# Varying a nanobody against a Streptomyces cupin

The target was a cupin from Streptomyces, possibly a single domain of the protein.

Target sequence: MNIINPSEDRTIKTASAVMYGLAAPSQGSEQVATWKVSVIDGGESPVHVIDKDQIWMPIAGSFEFTVDGETEQISAGQALVVPAGSVRQFRSTGQPLEALVAMQAGALVSIPGTEGANPIPWAV

Starting nanobody, numbered sequentially rather than by an antibody scheme: QLQLVESGGGLVQAGGSLRLSCTASGSAFLIGWFRQGPGKEREFVAYIVVRSDFTYYADSVKGRFTISRDNAKNTLYLQMNSLKSEDTAVYYCAAYGADGEDSLVWGKGTRVTVSS

In silico complex, binder last:
Amino acid sequence: MNIINPSEDRTIKTASAVMYGLAAPSQGSEQVATWKVSVIDGGESPVHVIDKDQIWMPIAGSFEFTVDGETEQISAGQALVVPAGSVRQFRSTGQPLEALVAMQAGALVSIPGTEGANPIPWAV
Amino acid sequence: QLQLVESGGGLVQAGGSLRLSCTASGSAFLIGWFRQGPGKEREFVAYIVVRSDFTYYADSVKGRFTISRDNAKNTLYLQMNSLKSEDTAVYYCAAYGADGEDSLVWGKGTRVTVSS
């Protein structure tokens, strides 16, 4: 049994969000990675592809998620499945949001139109 | 400012072994190896999480490659065994710095050629 505490070492700031690493492979979760994301008001992710399934569970606020060209709004209390290989982007819909995210371990992220795929530093 | 310098590339026969080194000037929290073969996209090879020494490998190299670090020298290693012609590539060291920024820092690469 491993209790995971927040750590600055596993906190990554992006242009639109702060990613707080939780339980992931380097903390003993070999098959699942988890983190909390805090998105700033009006924050928008890049358009990207991830090669593993993700589940987004908002806990505060609401946002739009575009997955393979279809857009849905999700808010606290709901869960969204973002399938492996889908082209996705999220944006805040006016208020800062927080969400918990779960994903299969070992995922790589890529940007359409560029070469290569990279580890997700808050999910390792 | 984090900087990475690779060394140890060269020509080796299939079935042989080679050890790559990457010396870091600065602090990383996640550091690893990528490679780009002729006419191919750059692909992930292996990484190590500095604080925990947790390692992770691409399926194509599991059991043949070993990533390790020497903390005293701030140096990352990739031991490559049972080399195959498809391992021919420029190998890059890459890291996320310990400054909490979402940007990878890349080395200039070291070439590995595996002859059949």
């Amino acid at each position: 049994m491993n209790i995971i505490n927040p750590s600055e070492d596993r906190t990554i700031k992006t242009a639109s969000a702060v990613m707080y690493g939780l339980a992931a492979p380097s903390q003993g979760s070999e098959q699942v990675a988890t983190w909390k994301v805090s998105v700033i008001d009006g924050g928008e992710s890049p358009v990207h592809v991830i090669d593993k399934d993700q589940i987004w569970m908002p806990i505060a606020g609401s946002f739009e998620f575009t997955v393979d060209g279809e857009t849905e709004q999700i808010s606290a209390g709901q869960a969204l499945v973002v399938p492996a290989g889908s082209v996705r982007q999220f944006r805040s819909t006016g208020q800062p949001l927080e969400a918990l995210v779960a994903m299969q371990a070992g995922a790589l992220v890529s940007i359409p139109g560029t070469e290569g795929a990279n580890p997700i530093p808050w999910a390792v | 400012q984090l900087q990475l310098v690779e060394s140890g590339g060269g020509l080796v026969q299939a079935g042989g072994s080679l050890r790559l080194s990457c010396t870091a000037s600065g602090s990383a929290f996640l550091i690893g190896w990528f490679r780009q073969g002729p006419g191919k996209e750059r692909e992930f090879v292996a990484y190590i999480v500095v604080r925990s020494d947790f390692t992770y490998y691409a399926d194509s190299v599991k059991g043949r490659f070993t990533i390790s670090r020497d903390n005293a020298k701030n140096t990352l290693y990739l031991q490559m065994n049972s080399l195959k012609s498809e391992d021919t590539a420029v190998y890059y060291c890459a890291a996320y710095g310990a400054d909490g920024e979402d940007s990878l820092v890349w080395g200039k690469g070291t070439r590995v050629t595996v002859s059949s």

All structures and outcomes here were predicted by computer, and none was measured.

## Round 1

The nanobody changes Arg51→Tyr + Tyr56→Thr + Tyr96→Leu ranked far lower than the start, which remained the working design. Arg51 had formed a salt bridge with the target's Asp9, while Tyr56 had rested on target Gly106 and Tyr96 on target Pro121. The variant gave up a charge pair and two aromatic contacts at once, and it could not be placed reliably on the target.

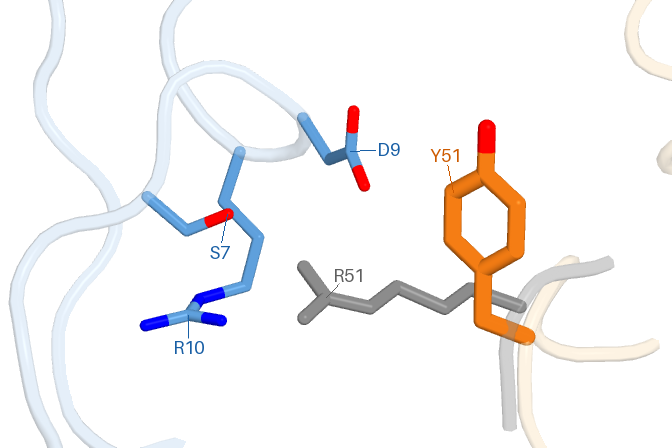
Arg51→Tyr overlaid on the earlier pose, with the old side chain gray, the new one orange, and target Ser7, Asp9 and Arg10 blue. The close-ups each come from a single predicted structure, whose polar contacts are dashed; the text goes by what most predictions agree on, which may be fewer bonds.

## Round 2

Phe29→Lys + Tyr47→Trp + Ser52→Gln came out far behind in the prediction. Phe29 had lain against target Ile12 and Pro121, Tyr47 had covered target Pro119 and Val124, and Ser52 had only grazed target Ser26. No dependable binding geometry emerged. A charged lysine may have suited its nonpolar neighbours poorly, or tryptophan may have been too bulky, but the effects could not be separated.

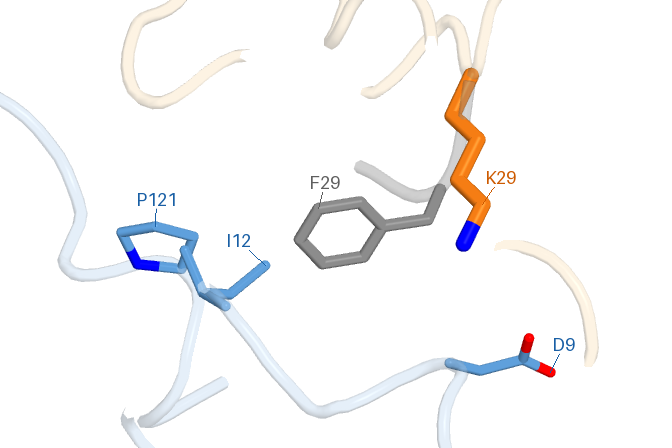
Phe29→Lys overlaid on the earlier pose, beside target Asp9, Ile12 and Pro121.

## Round 3

With Leu30→Val + Tyr96→Ile, the design ranked far lower. Both original side chains had touched target Pro121, and Leu30 had also reached target Val124. The replacements were hydrophobic too, yet the variant's placement was uncertain. Valine and isoleucine branch close to the backbone, so they may have lacked the reach or shape for this surface.

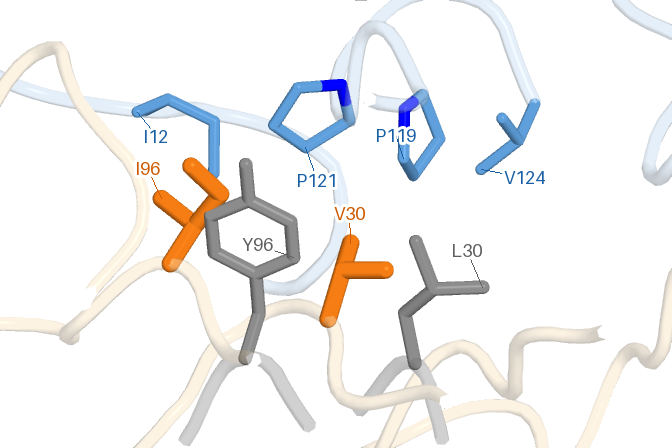
Leu30→Val + Tyr96→Ile with target Ile12, Pro119, Pro121 and Val124.

## Round 4

Tyr96→Met alone put the variant far behind the working design in the prediction. Without the tyrosine against target Pro121, no trustworthy complex was modelled. An aromatic ring offers a flat face that stacks well on proline, and flexible methionine probably could not imitate it. Losing this ring may also have contributed in rounds 1 and 3.

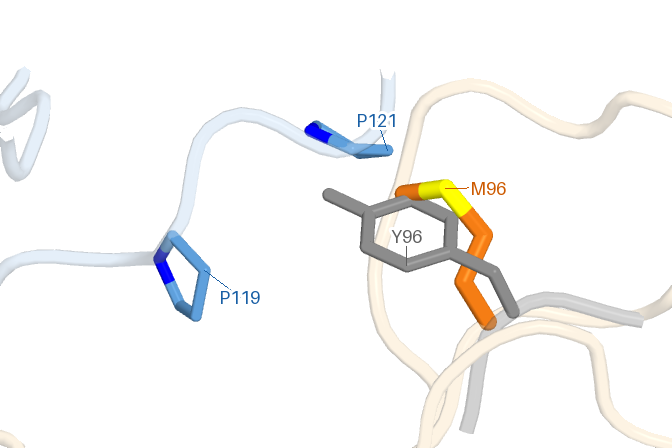
Tyr96→Met next to target Pro119 and Pro121.

## Round 5

Arg51→Gly + Asp53→Gly + Glu101→Ser ranked much lower. Asp53 had made no lasting contact and Glu101 had only brushed target Ile12 and Lys13, so the clearest loss was the salt bridge from Arg51 to target Asp9. Two new glycines could also have loosened the nanobody's loop. With no reliable pose to inspect, both explanations remained tentative.

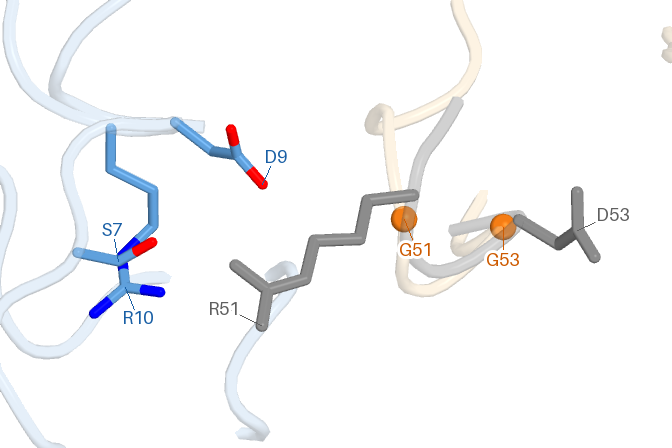
Arg51→Gly + Asp53→Gly superimposed on the earlier pose, near target Ser7, Asp9 and Arg10.

## Round 6

The prediction left Arg51→Leu + Tyr96→Asp + Gly100→Ala far behind. These changes removed the positive partner of target Asp9, replaced the ring on target Pro121 with a negative charge, and added a methyl group where the nanobody's backbone had hydrogen-bonded to that of target Lys13. Any of them could have accounted for the lack of a settled binding mode.

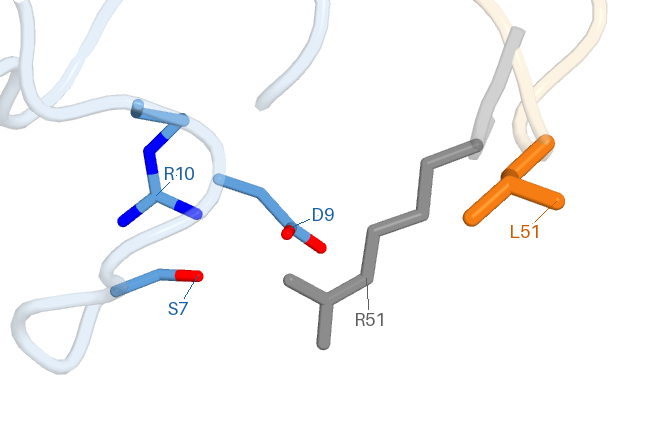
Arg51→Leu superimposed on the earlier pose, with target Ser7, Asp9 and Arg10.

## Round 7

Arg51→Lys ranked higher and became the working design. Lysine kept both the packing and the salt bridge with target Asp9, while nanobody Leu104 lost its contact with target Asn118. Unlike the tyrosine, glycine and leucine tried here in combinations, it preserved the positive charge, which plausibly mattered. The contacts did not explain its advantage over arginine.

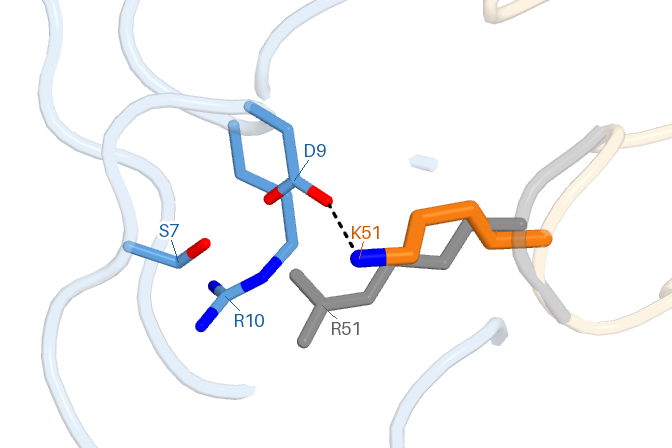
Arg51→Lys beside target Ser7, Asp9 and Arg10.

## Round 8

Phe54→Tyr + Glu101→Asp came out ahead in the prediction, and both changes were carried forward with Lys51. Tyr54 sat on target Pro25 and Ser26 as phenylalanine had, and Asp101 still only skimmed target Ile12 and Lys13. Elsewhere, nanobody Tyr96 gained a hydrogen bond to the backbone of target Pro119, and Leu104 regained target Asn118. A subtle resettling of the interface may have helped, though neither change could be credited alone.

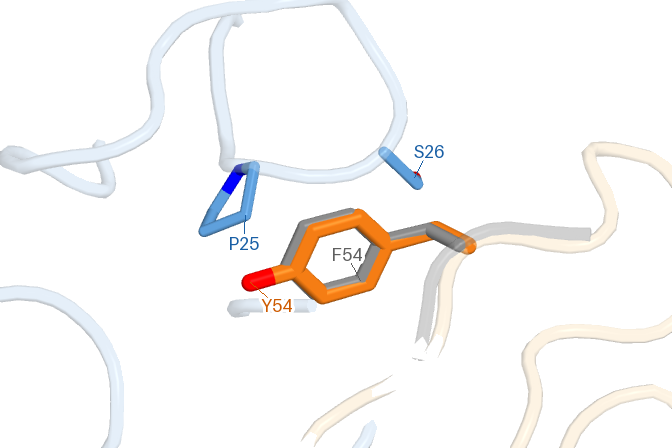
Phe54→Tyr against target Pro25 and Ser26.

## Round 9

Tyr54→Met ranked far lower than the new working design. Methionine still touched target Pro25 and Ser26 and even reached target Val124, so lost partners did not explain the drop. More likely, a rigid ring fitted this proline-containing loop better than a flexible chain did.

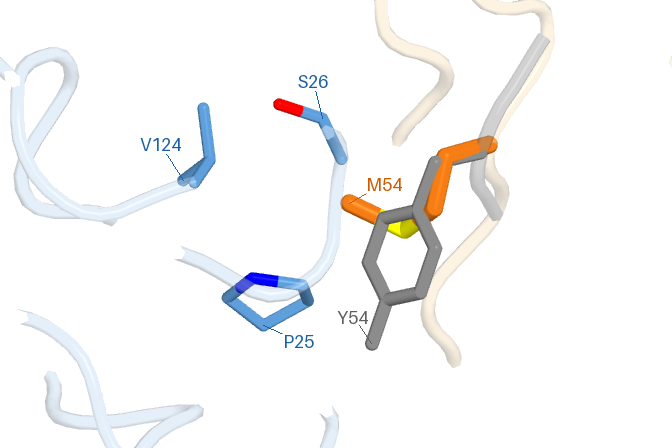
Tyr54→Met with target Pro25, Ser26 and Val124.

## Round 10

Ser52→Asn + Tyr96→Val + Asp101→Glu fell far behind in the prediction. Asn52 turned a glancing contact into a hydrogen bond with the backbone of target Ser26, and Glu101 stayed peripheral. Nanobody Phe29 picked up target Asp9 and Arg10, and Asp102 picked up target Ile12. However, Val96, although still touching target Pro121, lost the hydrogen bond to target Pro119, and Leu104 slipped off target Asn118. Given round 4, the missing ring at 96 probably outweighed the added contacts.

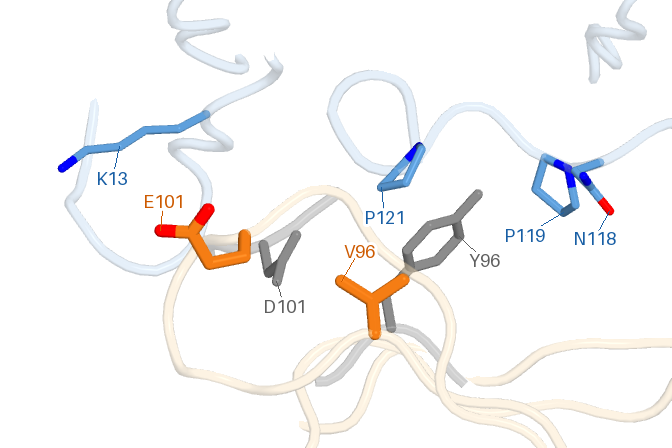
Tyr96→Val + Asp101→Glu with target Lys13, Asn118, Pro119 and Pro121.

## Round 11

The variant Gly97→Pro + Ala98→Pro + Gly100→Leu ranked lower. Positions 97 and 98 had no persistent target contact before or after. Leu100 lay against target Asp9 and Ile12, but the backbone hydrogen bond to target Lys13 disappeared, as did the contact between nanobody Leu30 and target Pro121. The bulky leucine or the consecutive prolines may have shifted the loop out of line with the target's strand.

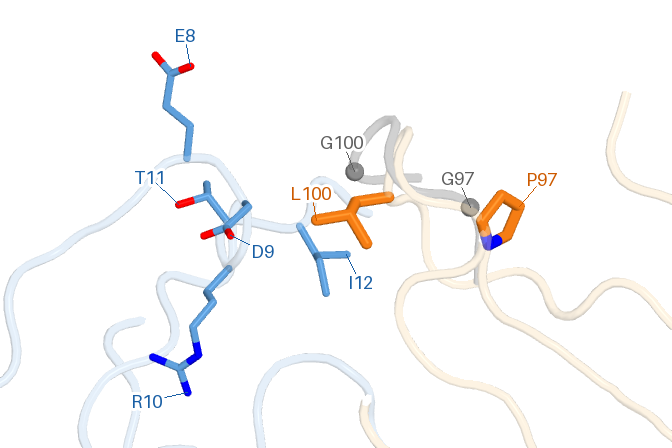
Gly100→Leu + Gly97→Pro with the target stretch from Glu8 to Ile12.

## Round 12

Tyr56→Thr + Tyr96→Ile + Asp102→Thr ranked far lower. Tyr56 had covered target Gly106, Tyr96 had engaged target Pro119 and Pro121, and Asp102 had leaned on target Thr14. The new complex was too uncertain for its contacts to be read. Removing the ring at 96 was again a likely cause, which left the effects of the two threonines unknown.

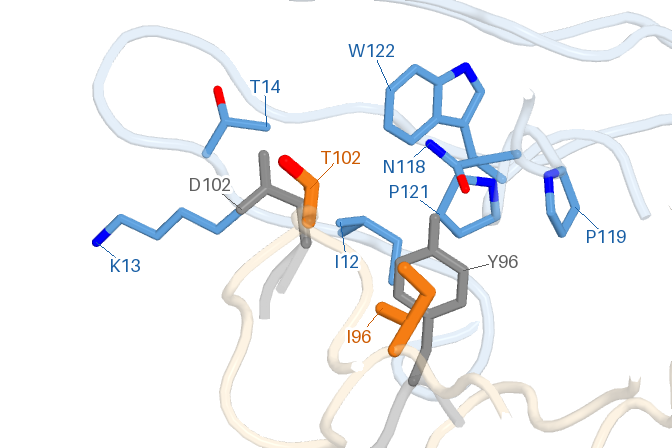
Asp102→Thr + Tyr96→Ile among target residues including Lys13, Thr14, Pro119 and Pro121.

## Round 13

Tyr96→Phe + Gly97→Pro + Asp99→Gly came out ahead in the prediction, and all three joined the working design. Phe96 stayed on target Pro121 while giving up the hydrogen bond to target Pro119, suggesting that the ring mattered more than the hydroxyl. Positions 97 and 99 still made no sustained contact, so any contribution from them may have come through loop shape or charge. Pro97 was evidently tolerated here, which cast more suspicion on the other changes of round 11.

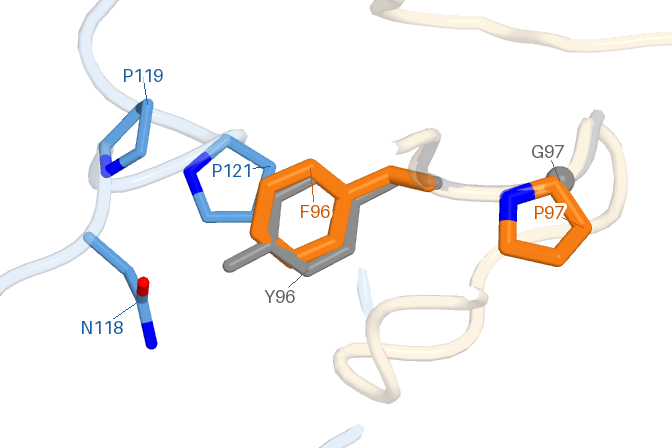
Tyr96→Phe + Gly97→Pro with target Asn118, Pro119 and Pro121.

## Round 14

Making Tyr54→Leu + Phe96→Tyr gave a design that ranked lower. Leu54 still met target Pro25 and Ser26, although nanobody Ser52 took over from Val49 in pressing on that serine. Tyr96 touched target Pro119 and Pro121 and recovered its hydrogen bond to the former's backbone. Losing the ring at 54 was a plausible cost, as in round 9, but the return to tyrosine at 96 could also have played a part.

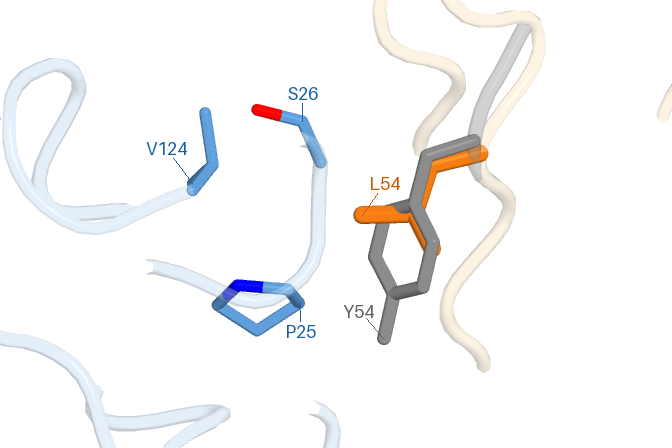
Tyr54→Leu near target Pro25, Ser26 and Val124.

## Round 15

Tyr47→Phe + Gly100→Asn ended far behind in the prediction. Phe47 remained on target Pro119 and Val124, and Asn100 kept the backbone hydrogen bond to target Lys13. The only contact lost was between nanobody Phe29 and target Val124, which hardly explained so large a fall. The hydroxyl at 47 or the compactness of glycine at 100 may have mattered in less visible ways.

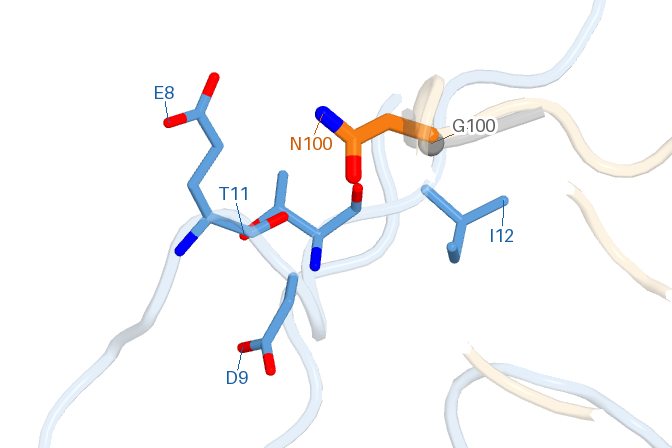
Gly100→Asn beside target Glu8, Asp9, Thr11 and Ile12.

## Round 16

On its own, Leu30→Asn ranked far lower. Leucine had nestled against target Pro119 and Val124, and without it the nanobody had no well-defined position on the target. Asparagine is of roughly similar size but polar, and those target side chains offer its amide no hydrogen-bond partner. This pointed to a need for hydrophobicity at position 30.

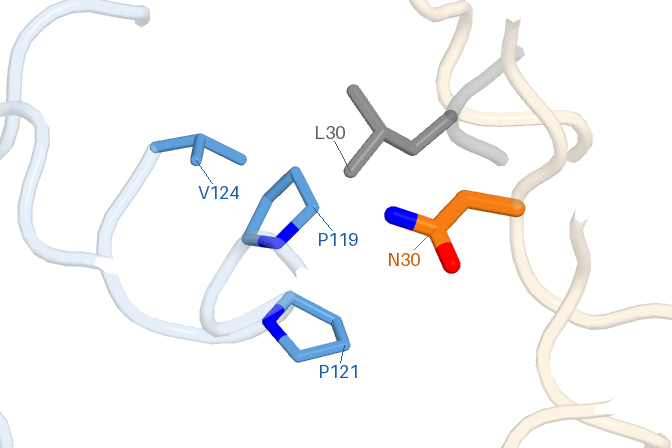
Leu30→Asn with target Pro119, Pro121 and Val124.

## Round 17

Leu104→Gln came out behind in the prediction, so leucine stayed. It had packed against target Asn118, whereas glutamine made only faint contact. Two amides can hydrogen-bond, but no such bond appeared, and the change seemingly gave up useful packing for nothing in return.

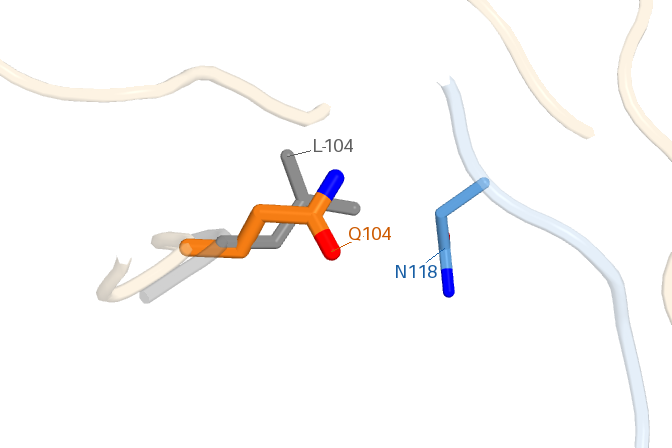
Leu104→Gln next to target Asn118.

## The resulting design

The best design overall was that of round 13, which ranked far higher than the start. It carried Arg51→Lys + Phe54→Tyr + Tyr96→Phe + Gly97→Pro + Asp99→Gly + Glu101→Asp, and its interface was predicted with confidence.

Final sequence: QLQLVESGGGLVQAGGSLRLSCTASGSAFLIGWFRQGPGKEREFVAYIVVKSDYTYYADSVKGRFTISRDNAKNTLYLQMNSLKSEDTAVYYCAAFPAGGDDSLVWGKGTRVTVSS

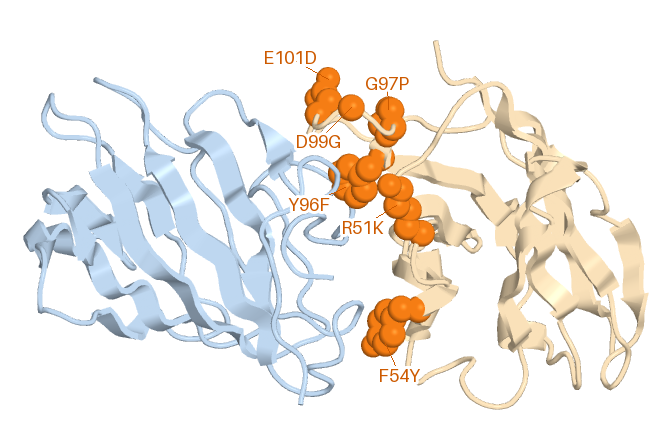
The whole final complex, with the target pale blue, the nanobody pale orange, and side chains that differ from the start as orange spheres.

## What this target wants from a binder

The predictions favored aromatic and hydrophobic side chains around the target's Pro119, Pro121 and Val124. The clearest evidence was for a ring at nanobody position 96, phenylalanine in the best design, and for leucine at 30. Nanobody Phe29, Phe34 and Tyr47 completed this patch, though none was tested alone. Another ring, Tyr54, was favored against target Pro25 and Ser26.

Among polar features, the predictions favored a positive charge at 51 opposite target Asp9, with lysine ahead of arginine. Every working design also kept Gly100, whose backbone paired with target Lys13, and leucine was preferred to glutamine at 104 beside target Asn118. The remaining modelled contacts, of untested individual importance, joined nanobody Gln36 and Glu41 to target Glu115, Phe44 to target Leu108, Tyr56 to target Gly106, and Asp102 to target Thr14.

The predictions argued against non-aromatic side chains at 54 or 96 and polar replacements at 30 or 104. Removing the charge at 51 or enlarging Gly100 also looked risky, although that evidence came only from combined changes. Extra contacts were no guarantee of better predicted binding, and keeping rings against the target's prolines appeared to count for more.